Side-chain replacements in a minibinder against a RelE/StbE family toxin

A lone proline, set between a pair of isoleucines and a histidine, marks the site examined here, a surface of strands, helices and loops that mixes nonpolar and basic side chains. It belongs to the target, a bacterial mRNA interferase toxin of the RelE/StbE family, from a type II toxin-antitoxin system. The binder was a 78-residue minibinder. All structures and binding outcomes were computed, and none was measured.

Target sequence: MKKTIRIIPHKNFTKQLSKQSPKVRTKAQERLHIFMQDPFNRTLNNHALTGKWDGHRSINISGDIRAIYKHSDNNIAIFIAIGSHSSLYR

Starting binder sequence: MLEFIKVKKASPKVEKLYKELDEASDKPLSGSLSDFDLGKEYEKTVKVAKKDLGVKNQNVFVLQGKDGNVYYYLEIPQ

In silico complex, binder last:
Amino acid sequence: MKKTIRIIPHKNFTKQLSKQSPKVRTKAQERLHIFMQDPFNRTLNNHALTGKWDGHRSINISGDIRAIYKHSDNNIAIFIAIGSHSSLYR
Amino acid sequence: MLEFIKVKKASPKVEKLYKELDEASDKPLSGSLSDFDLGKEYEKTVKVAKKDLGVKNQNVFVLQGKDGNVYYYLEIPQ
């Protein structure tokens, strides 16, 4: 039986996600499902961040929308923020 | 940015709750945001952890370390 990576949403991620359009929220769910099966699936464009988000990683959700997470030990990803590129890096 | 520190080994009750959530992580996605209801059960687990720690307004995470033990972590304000 294949064990998937577990996601823990930070309160900030949950708040920001609730403000997204229904289309974006649906796409985020699809991408998080892909992430749980294979966090480095090519469609996610998973990559390390620098600067403000040093020690964090980004995945693509839809268009300009990104989700930022921090990997913890033992197959857990803590999702911290979601939003447009401009809103996340302001 | 997220920073947190390990503060205490989880109680047996919290460890059991965490392990139940971990086993549920294989649940197939149903196509709605409620598929992240593991977040709601995780919030219940965190509530018990906060009671164990005696904290109210700090963010707490319940995470399993590489040694297999479940621990409480406190988020450090930035």

Each candidate carried one replacement and was compared with the current lead, the best design up to that point, from which it was made. The starting binder, which could not be placed reliably on the target, held that role first.

1. The first candidate carried L63I, in the binder's second strand, where the leucine had no assignable contacts. When introduced into this binder, L63I was predicted to impair binding to the target. The candidate also lacked a reliable pose, so no contact explained the cost of moving the side chain's branch point. Leucine was retained.

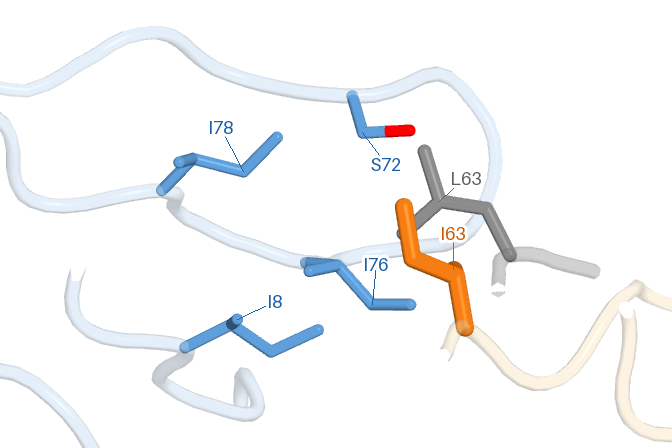
Binder replacement L63I, with the old side chain in gray, the new one in orange, and target residues I8, S72, I76 and I78 in blue. Only one of the repeated predictions is pictured each time, with dashes for its possible hydrogen bonds; a bond that most other predictions lack is treated as absent in the text.

2. Y42E exchanged a tyrosine of the binder's second helix, its partners unknown, for an acidic residue. The prediction was a regression from the current lead. The binder's placement remained uncertain, leaving it open whether the lost ring or the added charge mattered, and tyrosine stayed.

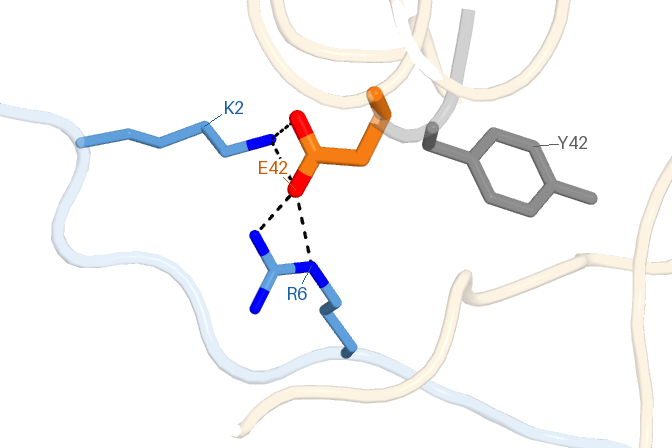
Y42E near target K2 and R6, with the old binder laid onto the new pose.

3. K50I put a branched hydrocarbon in place of a second-helix lysine that likewise had no defined contacts. Carrying K50I, the binder was impaired in predicted binding relative to the current lead. No dependable interface emerged to account for this, and the replacement was dropped.

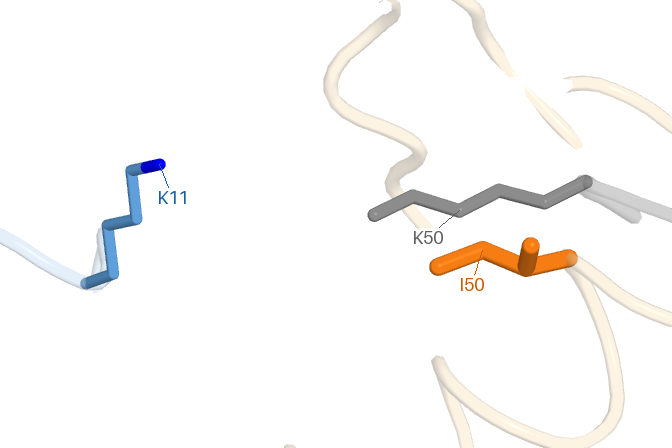
K50I shown with target K11.

4. F36N substituted a small amide for a phenylalanine of the same helix, whose position against the target was unresolved. Set against the current lead, the F36N variant was expected to bind more weakly. It had given up nonpolar surface, but without a trustworthy pose the cause could not be traced. The starting binder remained the current lead.

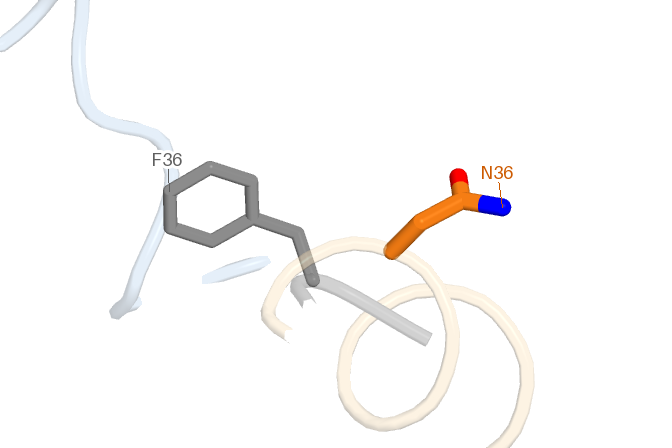
F36N, with the old binder laid onto the new pose and no target residue near enough to be drawn.

5. G39I added a side chain at a second-helix glycine, again with no assignable contacts. Introduced into this binder, G39I greatly improved predicted binding. The complex now had a defined pose, in which the isoleucine rested against target P9. It probably supplied a nonpolar partner for the proline ring, and removing a flexible glycine may also have steadied the helix. This candidate became the current lead.

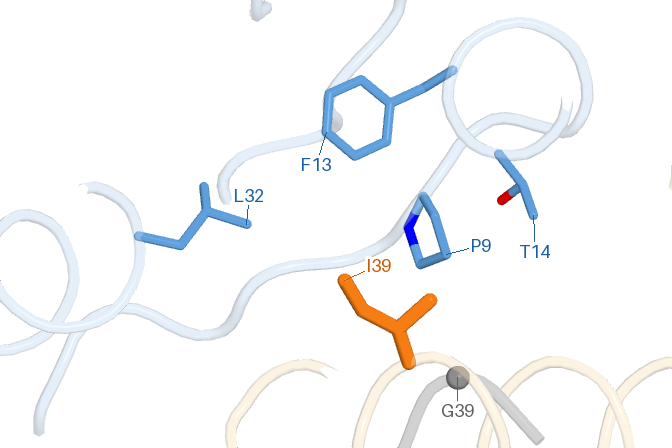
G39I with target P9, F13, T14 and L32.

6. P28F replaced a proline in the binder's first helix that made no consistent contact with the target. The computed result was an improvement on the current lead, and P28F was carried forward. The phenylalanine lay against target Q29, L32, H33 and M36, with a backbone hydrogen bond to H33. Binder L29 gained packing with target M36, and binder L38 with target I7, while binder E43 lost its contacts with target T14 and binder L2 its backbone hydrogen bond to target K70. Covering this face of the target helix with a broad ring apparently outweighed those losses.

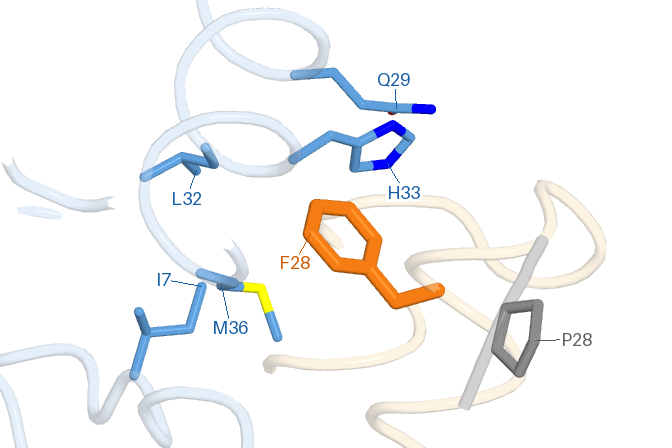
P28F with target I7, Q29, L32, H33 and M36, the old binder laid onto the new pose.

7. D35L altered a second-helix aspartate that touched target L17, formed a salt bridge with target R25 and made a backbone hydrogen bond to target Q29. With D35L, the binder was much improved in modelled binding and became the current lead. Leucine gave up the salt bridge, kept the backbone bond and packed against target L17, Q29 and L32. The surroundings thus seemed better suited to a hydrocarbon than to a carboxylate, which is costly to remove from water even beside an arginine.

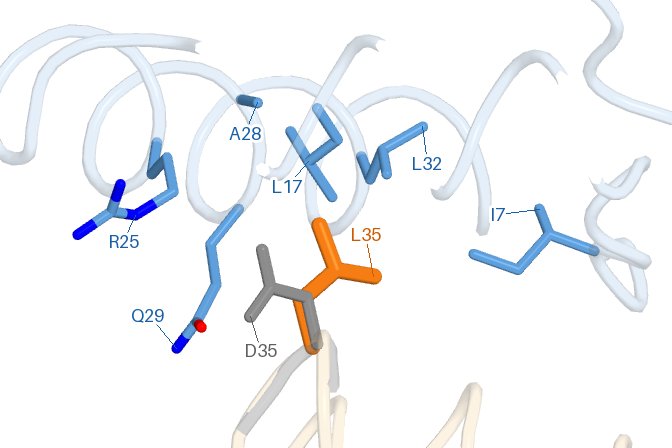
D35L among target I7, L17, R25, A28, Q29 and L32.

8. K66N shortened and neutralized a binder loop lysine that lay against target D73. The variant and the current lead were predicted to bind about equally. Asparagine kept that contact and hydrogen-bonded to the backbone of target N74. Binder Q64 also gained a hydrogen bond to that residue, while binder G65 lost its backbone bond to it. These polar changes may have cancelled, and lysine was kept.

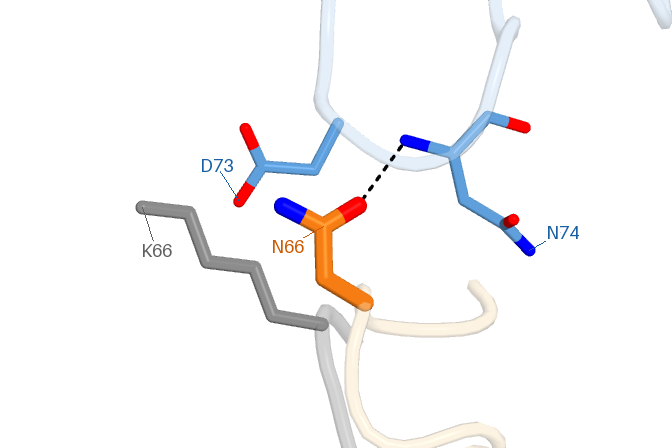
K66N beside target D73 and N74.

9. L21P changed a first-helix leucine that only grazed target R6. In this binder, L21P was predicted to impair binding severely, and it was set aside. The proline did pack against target R6, but binder Y18 lost a hydrogen bond to that arginine. Proline lacks the amide hydrogen needed within a helix, so distortion of the binder was a plausible cause.

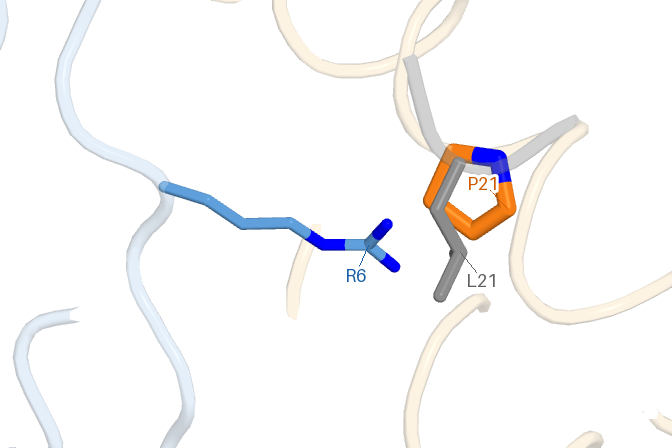
L21P next to target R6.

10. L2Y replaced a leucine in the binder's N-terminal loop that packed against target K70, I78 and I80 and made a backbone hydrogen bond to target H56. The prediction showed essentially no change from the current lead. Tyrosine met target H10, W53 and I80, and its backbone bond went to target K70. Binder Q64 gained packing with target N74, and binder L35 lost packing with target Q29. One set of partners seemed as serviceable as the other, and leucine stayed.

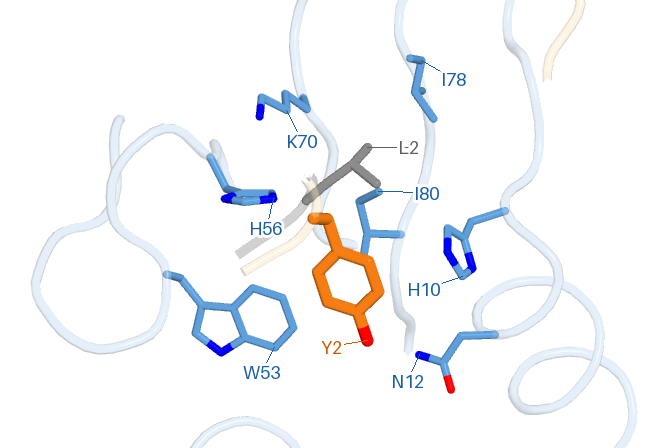
L2Y with target H10, W53, H56, K70, I78 and I80.

11. D22Q removed the charge of a first-helix aspartate that formed a salt bridge with target R6. Carrying D22Q, the binder was about unchanged in predicted binding. Glutamine packed against the arginine instead, and binder Y18 lost its backbone hydrogen bond to that residue. The ion pair was perhaps worth little more than the packing that took its place. Aspartate was retained.

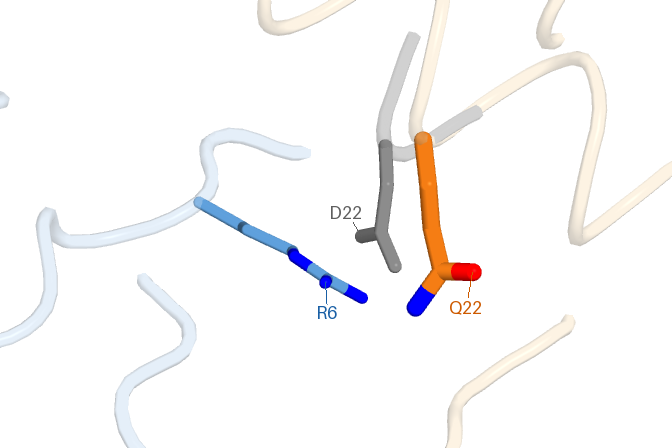
D22Q shown with target R6.

12. Y18F deleted the hydroxyl of a first-helix tyrosine that lay against target R6 and engaged it through both side-chain and backbone hydrogen bonding. The variant was expected to bind much as the current lead did, and was not adopted. Phenylalanine preserved the packing and the backbone bond, which suggested that the hydroxyl was dispensable. Elsewhere, binder Q64 came to rest on target N74, and binder L35 ceased to pack against target Q29.

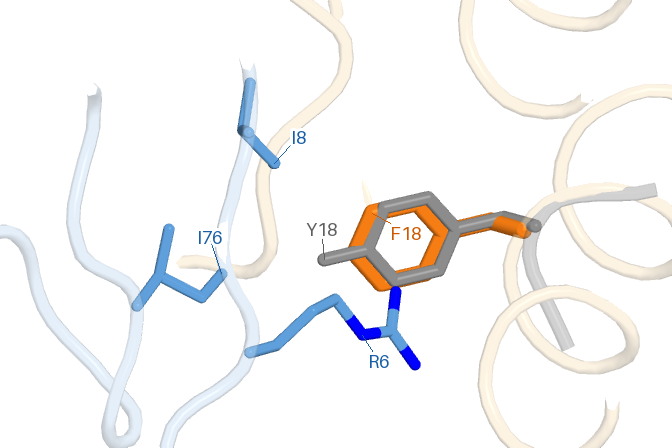
Y18F with target R6, I8 and I76.

13. L29K placed a charge at a first-helix leucine that touched target T4, H33, M36 and Q37. Once introduced, L29K had no appreciable effect on computed binding. Lysine kept the packing with target T4 and M36 and hydrogen-bonded to the threonine, while binder K66 gained packing with target N74 and binder Y18 lost its backbone bond to target R6. The aliphatic stem of lysine probably stood in for part of the leucine. The current lead was kept.

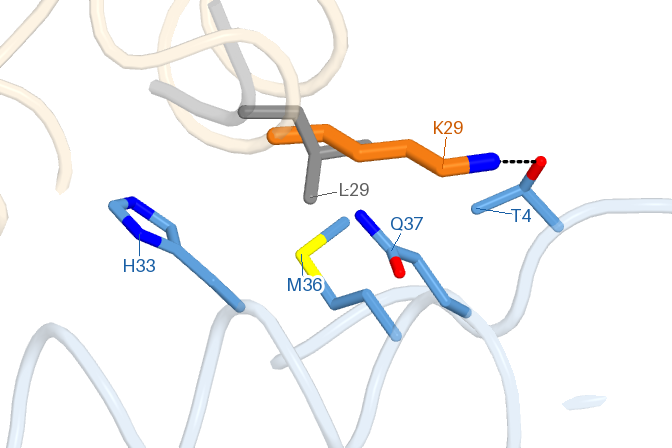
L29K with target T4, H33, M36 and Q37.

14. M1I exchanged the binder's first residue, a loop methionine resting on target H56. The modelled outcome was no real change from the current lead. Isoleucine touched the same histidine, implying that this terminal contact depended little on side-chain shape, and methionine remained.

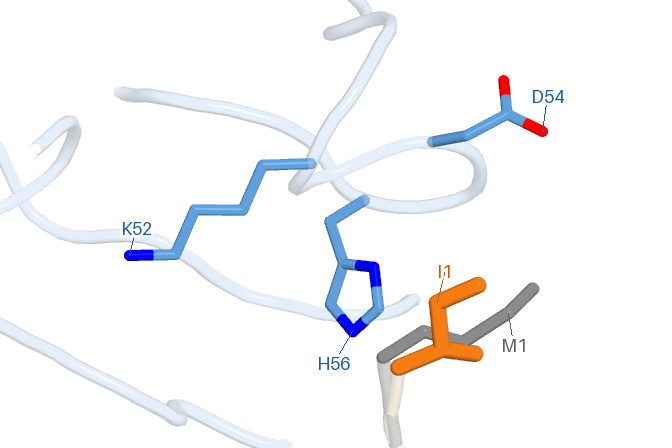
M1I near target K52, D54 and H56.

15. N59W enlarged a binder loop asparagine that only brushed target H10 and K11. Bearing N59W, the binder was greatly impaired in predicted binding, and asparagine was kept. Tryptophan packed against target K11, and binder K50 no longer sat near that like charge. However, binder M1 lost contact with target H56, and binder L2 traded its packing with target K70 for a backbone hydrogen bond. The bulky ring may have unsettled the binder's N-terminus, although these shifts did not clearly explain so large an effect.

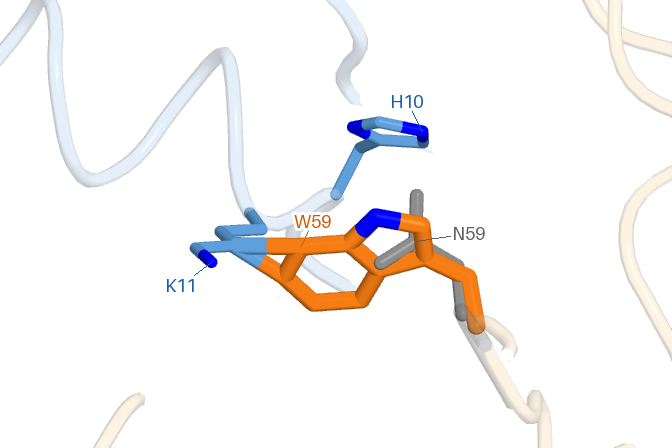
N59W beside target H10 and K11.

16. E75K reversed the charge of a glutamate in the binder's third strand that both packed against and hydrogen-bonded to target H10. Compared with the current lead, the variant was predicted to bind far more weakly and was discarded. Lysine scarcely reached the histidine, and packing was lost between binder M1 and target H56 and between binder L2 and target K70 and I78. The carboxylate probably accepted a hydrogen bond that helped hold this edge of the interface, a role that a charged lysine could not fill.

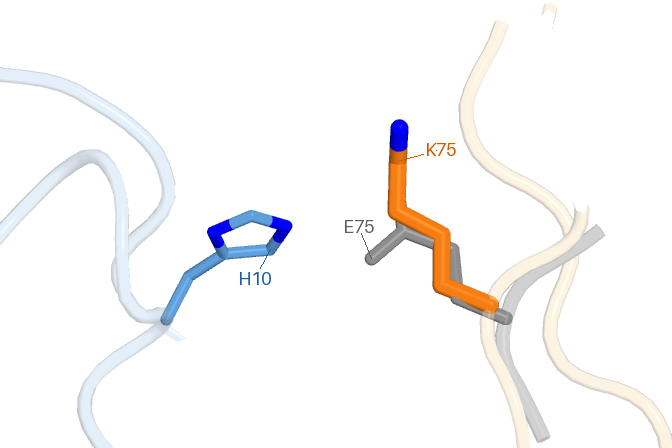
E75K shown with target H10.

17. L35E put an acid in place of the second-helix leucine that packed against target L17, Q29 and L32 and made a backbone hydrogen bond to that glutamine. The computed result was a large regression from the current lead, so leucine stayed. Glutamate retained only the packing with target Q29. Binder L29 also lost contact with target Q37, and binder Q64 and G65 lost their backbone bonds to target N74. Since both acids fared much worse than leucine, the preference here appeared to be for nonpolar character more than for reach.

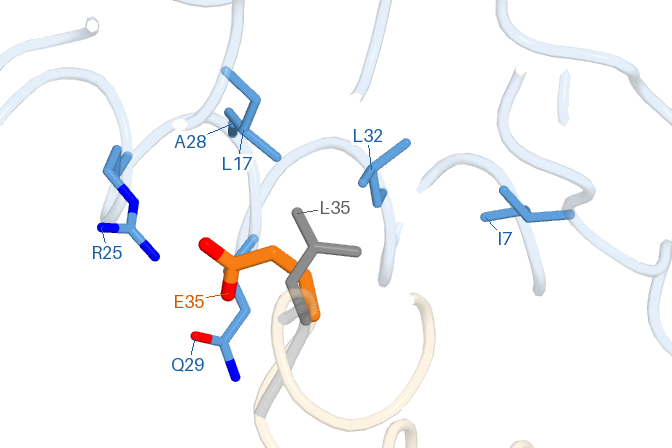
L35E among target I7, L17, R25, A28, Q29 and L32.

18. L21F introduced an aromatic ring at the first-helix leucine that made only glancing contact with target R6. When placed in this binder, L21F improved predicted binding, and the candidate became the current lead. Phenylalanine packed against target I8. Binder D22 gained a salt bridge with target K3 and a backbone hydrogen bond to target R6, and binder S25 settled against that arginine as binder Y18 lost its contacts with it. The ring probably reached nonpolar surface beyond the range of leucine while, unlike proline, remaining compatible with the helix.

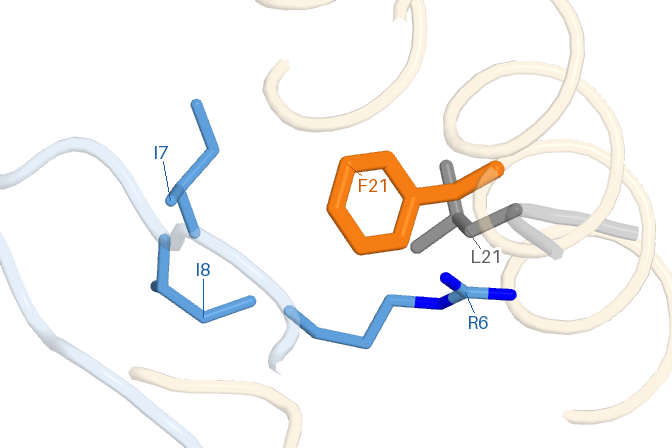
L21F with target R6, I7 and I8.

19. G65R added a long basic side chain at a second-strand glycine that made a backbone hydrogen bond to target N74. Carrying G65R, the binder was essentially unchanged in expected binding. Arginine kept that bond and added hydrogen bonds to target S72 and the backbone of target D73, while binder L2 lost its backbone bond to target H56. The new bonds may only have repaid the cost of ordering and dehydrating a flexible side chain. Glycine was retained.

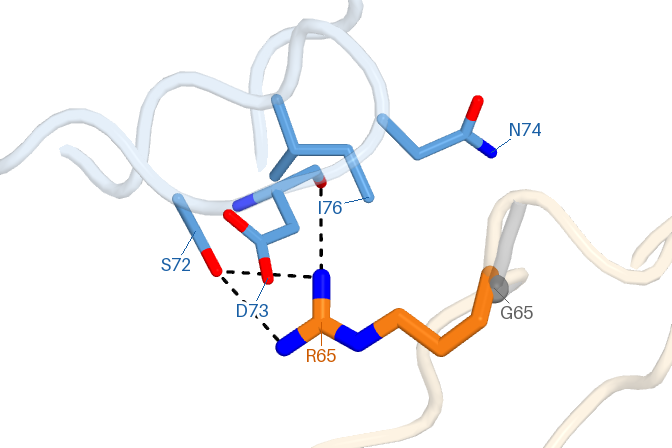
G65R with target S72, D73, N74 and I76.

The best design overall was candidate 18, which carried L21F+P28F+D35L+G39I. It was predicted to bind far better than the starting binder, and its interface was modelled with confidence.

Final binder sequence: MLEFIKVKKASPKVEKLYKEFDEASDKFLSGSLSLFDLIKEYEKTVKVAKKDLGVKNQNVFVLQGKDGNVYYYLEIPQ

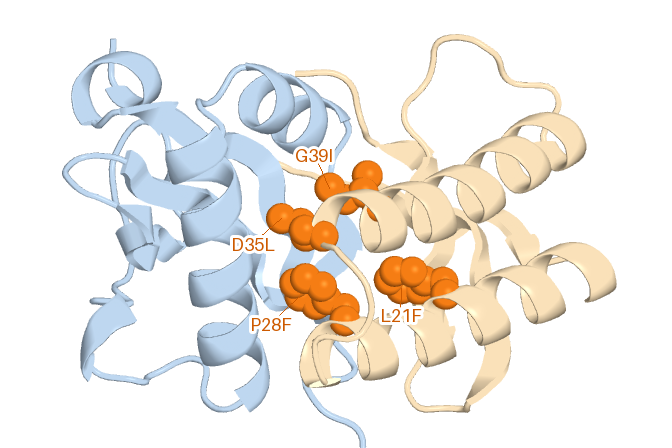
The whole final complex, with the target in pale blue, the binder in pale orange and the side chains of L21F+P28F+D35L+G39I as orange spheres.

Taken together, the predictions favored substantial nonpolar side chains on the binder's helices. The largest gains came from isoleucine at binder position 39, against target P9, and leucine at 35, against target L17, Q29 and L32. Further gains came from phenylalanine at 28, on the target helix from Q29 to M36, and at 21, on target I8. In the final model, binder F36 covered target L17, S18 and R25, binder Y42 covered target I8 and P9, and binder L63 met target I8 and I76. These residues were also preferred to their alternatives, though tested only before a reliable pose existed.

Among polar positions, the predictions favored keeping binder E75 as the partner of target H10. Binder K50 was likewise preferred to isoleucine in the starting design, for reasons its final position near target K11 did not explain. Binder positions 1, 2, 18, 22, 29, 65 and 66 each tolerated the replacement tried, and new hydrogen bonds there brought no clear predicted gain. The binder changes most strongly disfavored were an acid at 35, proline at 21, tryptophan at 59 and lysine at 75.